Minibinder Variants Against a Bacterial 8-oxo-dGTP Diphosphatase

Target, bacterial 8-oxo-dGTP diphosphatase: MPSRTAEPARRFRLHEVAAGILWNGSEVLIARREEHDHQGGRWEFPGGKRQEGESIEDCLRREMLEEIGIEVEVGPLWRALTHVYPDRAVSLYFHLCEMSRGTPRAIECAEVRWVHPRALADFTFVEGDVQILPDLARDLSSRIR

Starting binder, the first parent sequence: MTIRIVIKVDEDISLRELLREGLEILRELKKGHDVPALLIYFPNKGELTITVNLSPGLTVEVRLRR

This is the structural model for those sequences.
């Protein structure tokens, strides 16, 4: 017996993702997803899905340690981006970050790389993150000059 | 063609409430159409931008501004 699924007009399932814009000089850190993961092989700003009971900032600290092996100081929110689909929404919270301890390593991702903002367009980003690249490059280009 | 609408909101509105208001506006704009939409929050401006491509050649942009 089929049952009615939730319709977008009645409620959205909201997924929240923390992402860090981590600076080292004129470069930002990006990470490549493992091939077997959803959107595998594509690049993203490091982060992950918020767990129940944690703040976005704590989520980001946890993910940076787990995925990249570093401790970070989480700075201000730079952009929040919400993609809305018929039955769900995905909110990405991009925080500026400073590395406080460690050296980035690819622990739970395929690769990490420091990249100059002008080169970000050469990388294939996951769907959500691709949307902020023009704003990021514009903001960053004024700093880097 | 892009139709741009600016709506002034309370200066002390929280991000969570601003996003909730934005999603309510989006629901009305789409009226059940299965089109993707994008909300972008700019903390430095205190502004939420909602963008919906309602049909080929027609985009609606709503800005909720503190």
């Amino acid at each position: 017996m089929p049952s009615r699924t939730a319709e977008p007009a009645r409620r959205f399932r909201l997924h929240e993702v923390a992402a860090g814009i981590l600076w080292n000089g004129s470069e930002v850190l990006i990470a490549r997803r493992e091939e077997h993961d959803h959107q595998g092989g594509r690049w993203e700003f490091p982060g992950g899905k918020r767990q129940e009971g944690e703040s976005i900032e704590d989520c980001l600290r946890r993910e940076m340690l787990e995925e990249i092996g570093i401790e970070v100081e989480v700075g201000p929110l730079w952009r929040a981006l919400t993609h809305v689909y018929p039955d769900r929404a995905v909110s990405l919270y991009f925080h500026l970050c400073e590395m406080s301890r460690g050296t980035p390593r690819a622990i739970e991702c395929a690769e990490v790389r420091w990249v100059h903002p002008r080169a970000l367009a050469d990388f294939t980003f996951v769907e959500g993150d691709v949307q902020i690249l023009p704003d990021l490059a514009r903001d960053l280009s004024s700093r880097i000059r | 063609m892009t139709i741009r609408i600016v709506i002034k909101v309370d200066e002390d509105i929280s991000l969570r409430e601003l996003l909730r208001e934005g999603l309510e506006i989006l629901r009305e704009l789409k009226k059940g159409h299965d089109v993707p939409a994008l909300l972008i929050y700019f903390p430095n401006k205190g502004e939420l931008t909602i963008t919906v491509n309602l049909s080929p050649g027609l985009t609606v942009e709503v800005r909720l501004r503190r």

Every structure and binding outcome here is computed; none is measured.

1. Problem: In what direction, if any, would mutating binder isoleucine 40 to alanine and phenylalanine 42 to leucine move binding? Solution: Sharply downward, by prediction. In the parent, these strand residues rest on target Leu81 and Arg79, respectively; the variant cannot be placed reliably. Smaller side chains may lose packing, but neither mutation can be blamed alone.

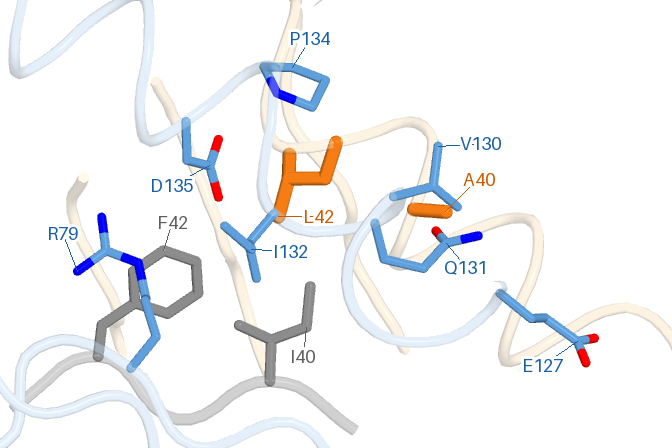
Isoleucine 40 to alanine and phenylalanine 42 to leucine, overlaid on the parent pose near target Arg79 and Gln131, with old side chains gray, new ones orange and target residues blue. Each close-up shows one of several predicted models, with close polar atoms joined by dashes; a bond that most other predictions lack is treated as absent in the text.

2. Problem: Would the binder bind better or worse after mutating proline 43 to phenylalanine? Solution: Far worse, the prediction says. The binder's loop residue Pro43 nestles against target Leu77 and Trp78, whereas phenylalanine yields no dependable complex. The loop may need proline's compact, rigid ring.

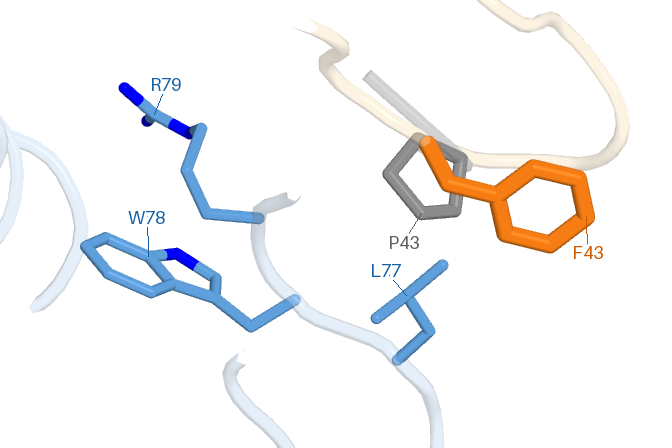
Proline 43 to phenylalanine, beside target Leu77 and Trp78.

3. Problem: Is the proline 43 to valine variant a stronger or weaker binder than the parent sequence? Solution: Much weaker, as modelled. Proline's fit against target Leu77 and Trp78 gives way to an uncertain pose. Valine is small, so excess bulk seems an insufficient explanation at this position.

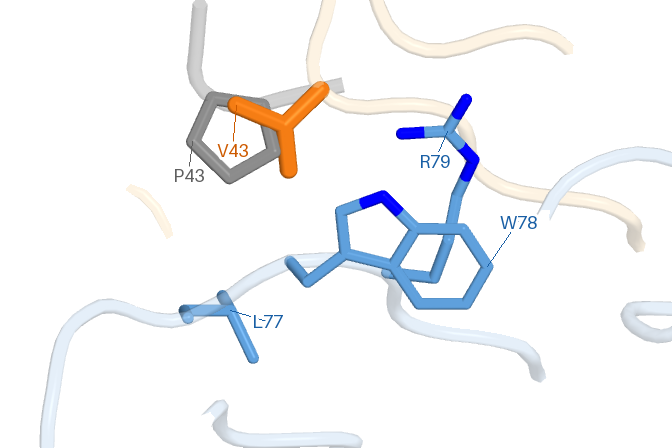
Proline 43 to valine, beside target Leu77 and Trp78.

4. Problem: Is binding gained or reduced with aspartate 34 to asparagine? Solution: Neither; predicted binding is essentially unchanged. Both residues touch target Pro86 from a binder loop, suggesting that this contact needs no negative charge. The parent keeps Asp34.

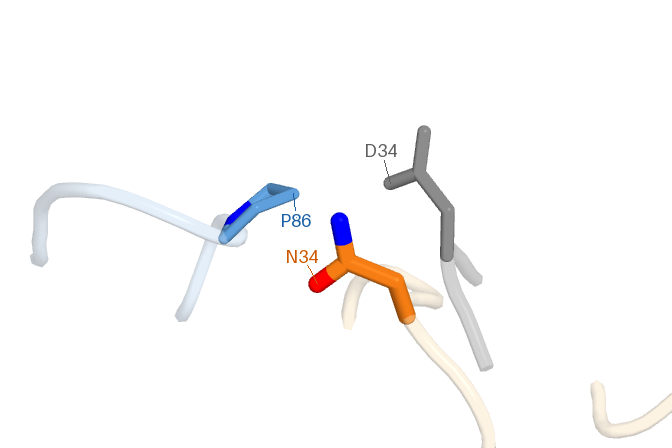
Aspartate 34 to asparagine, beside target Pro86.

5. Problem: Is proline 43 to isoleucine affinity-enhancing, affinity-reducing or affinity-neutral? Solution: Affinity-reducing, by prediction. No convincing arrangement replaces proline's contacts with target Leu77 and Trp78. The loss is milder than with phenylalanine or valine, but hydrophobicity alone apparently cannot substitute for proline.

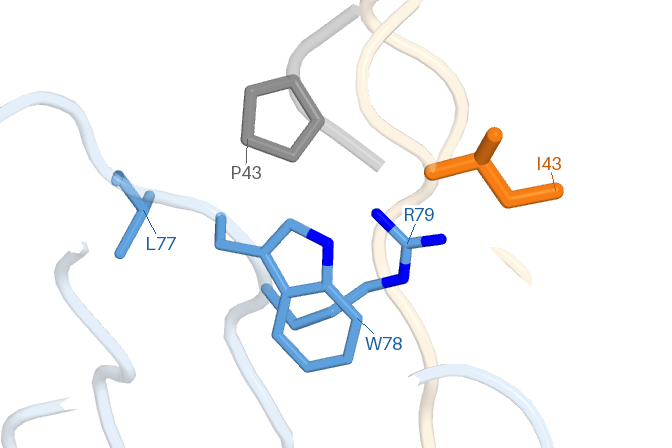
Proline 43 to isoleucine, overlaid on the parent pose near target Leu77 and Trp78.

6. Problem: Which way, if any, would phenylalanine 42 to methionine move binding? Solution: Downward, as computed. Binder Phe42 lies against target Arg79, while the methionine variant has no trustworthy pose, leaving no new contacts to explain the loss.

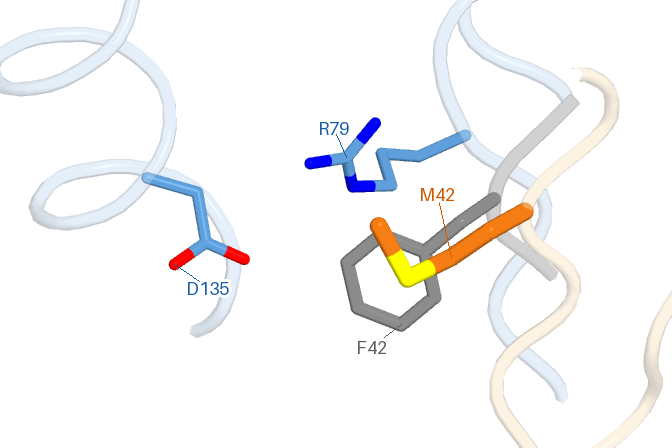
Phenylalanine 42 to methionine, near target Arg79 and Asp135.

7. Problem: Would binding be better or worse after lysine 30 to glutamine and leucine 39 to isoleucine? Solution: Predicted binding is far worse. The parent's helical Lys30 only grazes target Val84, and its Leu39 forms a backbone hydrogen bond with target Thr82. The variant's placement is uncertain, and the two effects cannot be separated.

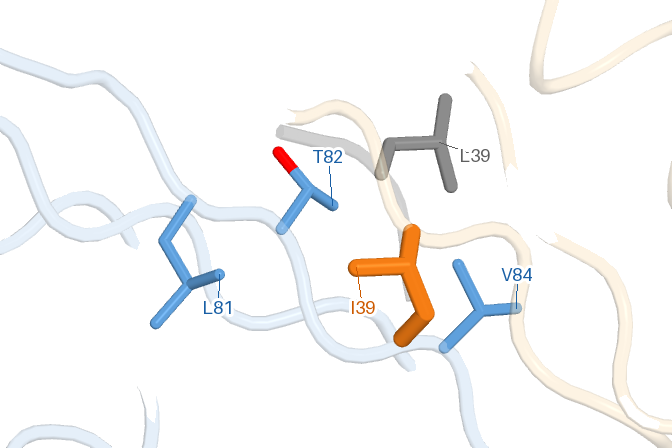
Leucine 39 to isoleucine, overlaid on the parent pose near target Thr82 and Val84.

8. Problem: Is the leucine 39 to lysine variant stronger or weaker than the parent sequence? Solution: Much weaker, by prediction. Lysine could in principle keep the backbone bond to target Thr82, yet no reliable complex emerges. A charged side chain is probably hard to bury where the strands meet.

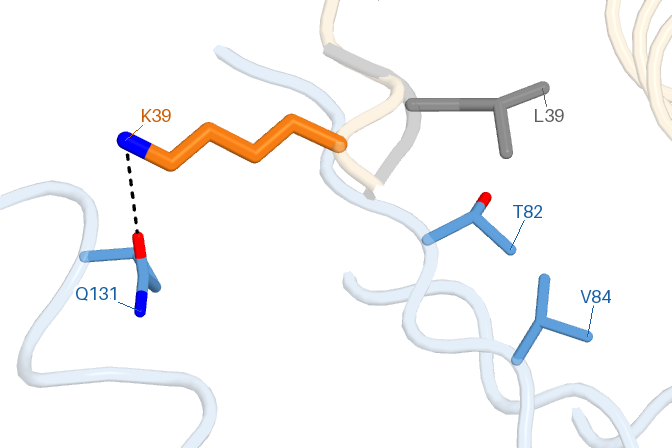
Leucine 39 to lysine, near target Thr82 and Val84.

9. Problem: Is binding gained or reduced with phenylalanine 42 to arginine? Solution: Neither; it is expected to stay similar. Arginine retains packing against target Arg79 and adds a salt bridge to target Asp135. Repulsion between the neighboring arginines may cancel that attraction. The parent keeps Phe42.

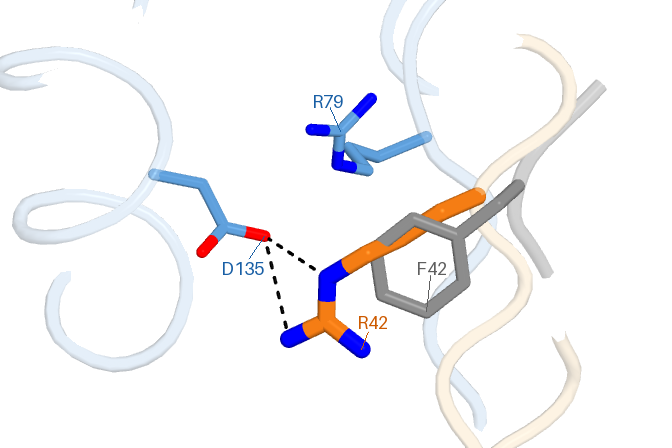
Phenylalanine 42 to arginine, near target Arg79 and Asp135.

10. Problem: Does arginine 27 to asparagine count as affinity-enhancing, affinity-reducing or affinity-neutral? Solution: Affinity-neutral, as modelled. The binder's helical Arg27 merely brushes target Ala9, and asparagine makes no lasting contact, so little seems to be lost. The starting binder remains the parent.

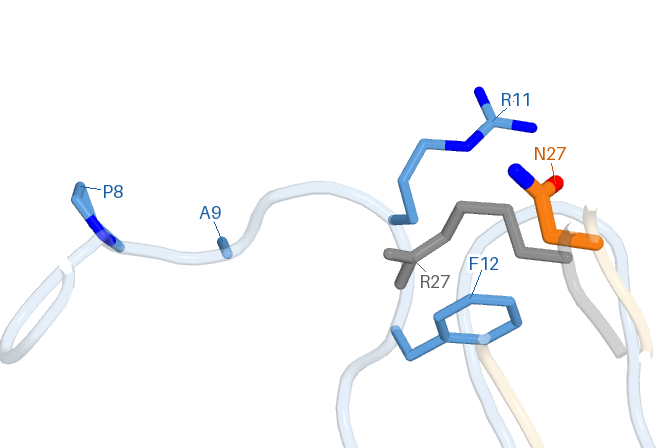
Arginine 27 to asparagine, near target Ala9 and Phe12.

11. Problem: In what direction, if any, would leucine 26 to alanine move binding? Solution: Sharply upward, by prediction. Leu26 in the binder's helix presses on target Val84, which alanine scarcely reaches. Binder Leu19, Arg27 and Lys30 now meet target Tyr93, Phe12 and Val84, respectively, while binder Asp34 leaves target Pro86. Removing bulk plausibly lets the helix settle against the target. This variant becomes the parent sequence.

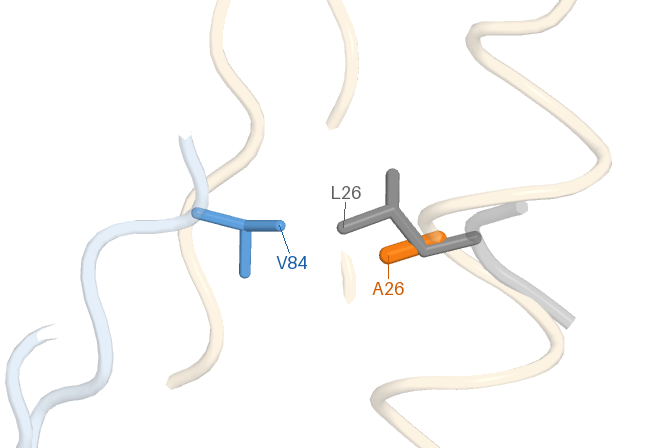
Leucine 26 to alanine, beside target Val84.

12. Problem: Would this parent bind better or worse after leucine 39 to isoleucine? Solution: Neither; predicted binding is similar. Isoleucine preserves the backbone bond and packing with target Thr82, and both it and binder Ala26 gain contact with target Val84. This tolerance casts suspicion on glutamine in variant 7, although that parent differs. Leu39 stays.

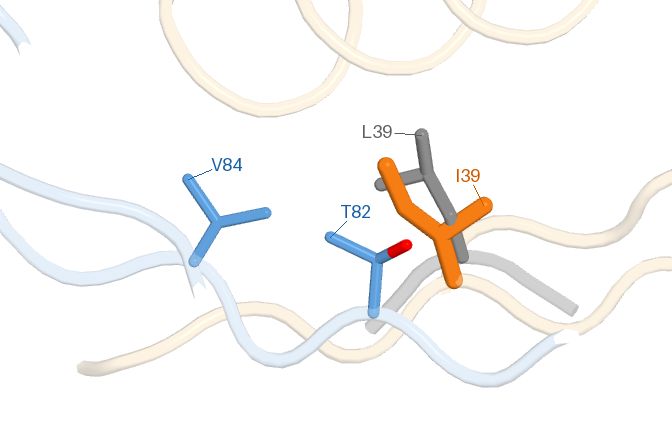
Leucine 39 to isoleucine, beside target Thr82 and Val84.

13. Problem: Is the leucine 39 to glutamine variant stronger or weaker than the parent sequence? Solution: Far weaker, as computed. Leucine both bonds to and leans on target Thr82; glutamine leaves the pose unresolved. Together with lysine and isoleucine, this suggests a need for a nonpolar side chain.

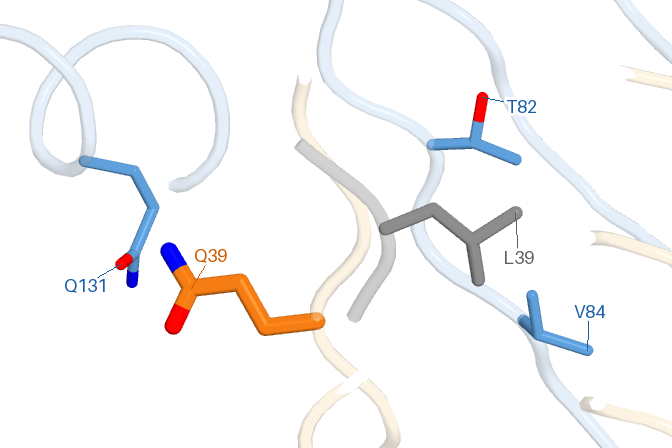
Leucine 39 to glutamine, overlaid on the parent pose near target Thr82 and Val84.

14. Problem: Is binding gained or reduced with arginine 27 to tyrosine and proline 43 to leucine? Solution: Greatly reduced, by prediction. The parent's Arg27 meets target Phe12, and its Pro43 meets target Leu77 and Trp78; the variant has no credible placement. The loss echoes earlier proline replacements, though tyrosine may contribute.

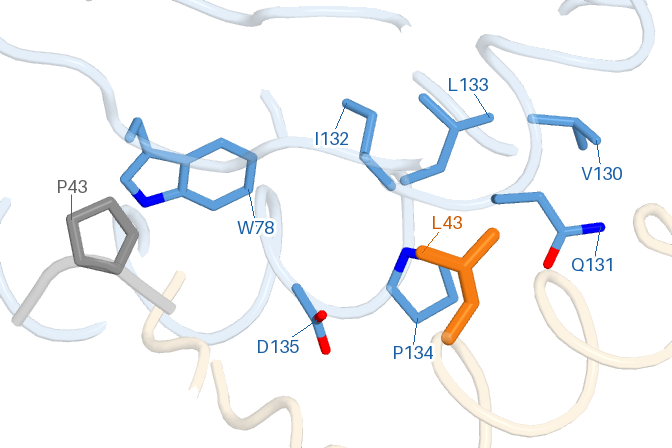
Proline 43 to leucine, overlaid on the parent pose near target Trp78 and Pro134.

15. Problem: Is leucine 19 to isoleucine with phenylalanine 42 to aspartate affinity-enhancing, affinity-reducing or affinity-neutral? Solution: Affinity-enhancing, as modelled. Binder Ile19 keeps contact with target Tyr93 and adds Thr82, while binder Asp42 still lies against target Arg79 and now forms a salt bridge with it. The pose shifts: binder Arg16 pairs with target Glu16 but nears the like-charged target Arg50, and binder Leu15 reaches target Tyr93. Target Val84 loses its contact with binder Lys30 and its backbone bond to binder Ala37. Charge pairing may help, but neither mutation is isolated. Both enter the parent sequence.

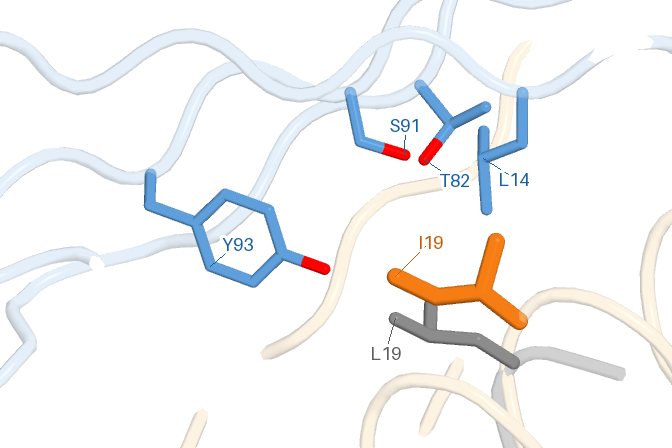
Leucine 19 to isoleucine, near target Thr82 and Tyr93.

16. Problem: Which way, if any, would lysine 30 to methionine move binding? Solution: Upward, the prediction says. Lysine has no stable partner in this parent, whereas methionine lies across target Val84, Tyr85 and Pro86, a patch that probably suits its flexible, nonpolar chain. Binder Ala37 regains its backbone bond, binder Pro36 meets target Tyr85, and binder Leu23 trades target Ala89 for Leu14. Met30 is carried forward.

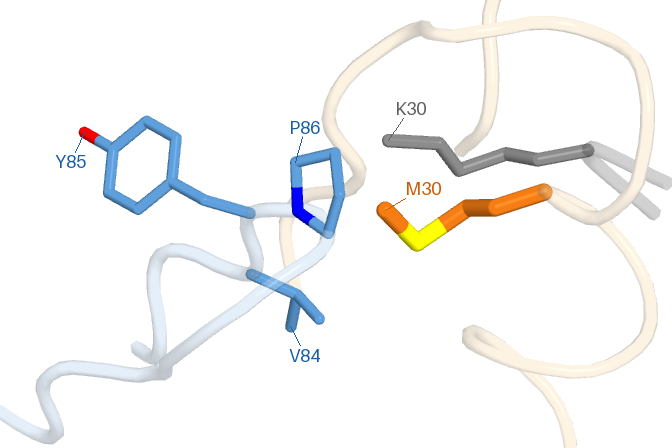
Lysine 30 to methionine, beside target Val84, Tyr85 and Pro86.

17. Problem: Would binding be better or worse after leucine 23 to isoleucine and leucine 38 to isoleucine? Solution: Neither; it is expected to be similar. Binder Ile23 keeps target Phe12, Leu14 and Val84 and adds Thr82 and Ala89, while binder Ile38 stays on target His83. Packing on target Val84 passes from binder Ala37 to Ala26. The added contacts bring no evident benefit, and the parent stands.

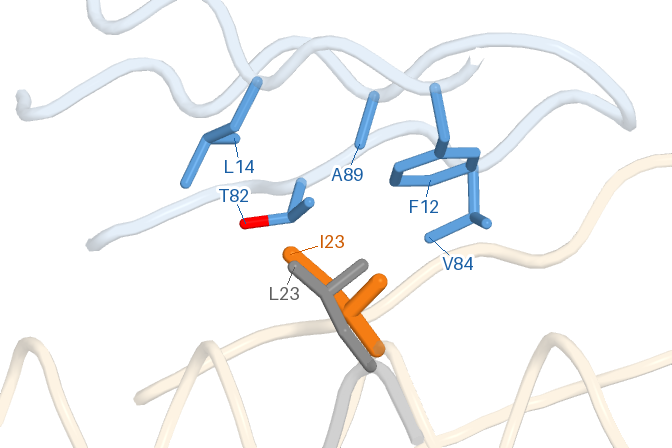
Leucine 23 to isoleucine, near target Phe12, Leu14 and Val84.

18. Problem: Is the variant with leucine 15 to valine and leucine 23 to proline stronger or weaker than the parent sequence? Solution: Far weaker, by prediction. Binder Val15 loses hold of target Tyr93, and binder Pro23 keeps target Phe12 and Val84 but exchanges Leu14 for Ala89. Binder Ala37 also stops packing against target Val84. New contacts from binder Arg16 to target Tyr93 and binder Ile19 to target Ala80 do not compensate. Proline may distort the helix, though the shorter valine could also matter.

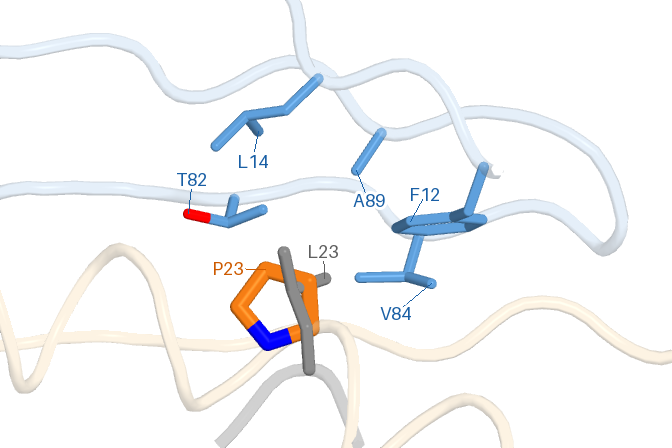
Leucine 23 to proline, near target Phe12, Leu14 and Ala89.

The best design is variant 16, which carries Ile19, Ala26, Met30 and Asp42. It has a confidently modelled interface and is predicted to bind far better than the start.

Its sequence: MTIRIVIKVDEDISLRELIREGLEIARELMKGHDVPALLIYDPNKGELTITVNLSPGLTVEVRLRR

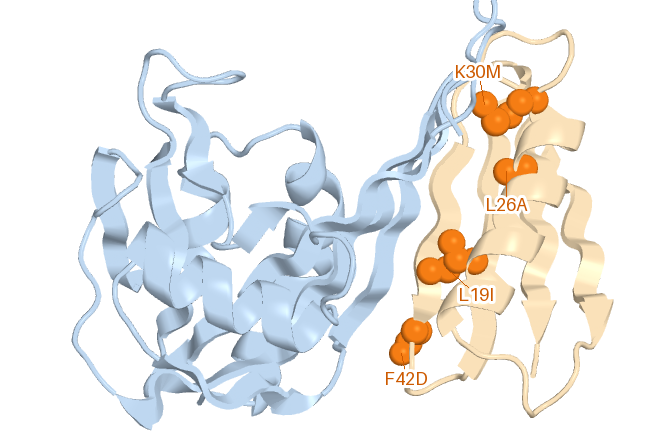
The final complex, with the target pale blue, the binder pale orange and side chains that differ from the start as orange spheres.

What does this target want from a binder? The predictions favor a strand whose positions 37, 39 and 41 form backbone bonds with target Val84, Thr82 and Ala80. They favor leucine or isoleucine at binder position 39, and proline at 43 against target Leu77 and Trp78. Aspartate at binder position 42 complements target Arg79, although its benefit appears only together with binder Ile19.

Along the binder's helix, they favor small alanine at 26, methionine at 30 against target Val84 through Pro86, and aliphatic side chains at 15, 19 and 23 covering target Tyr93, Phe12 and Leu14. They disfavor leucine's bulk at binder position 26, lysine or glutamine at 39, methionine at 42, replacement of Pro43 and, less certainly, proline within the helix.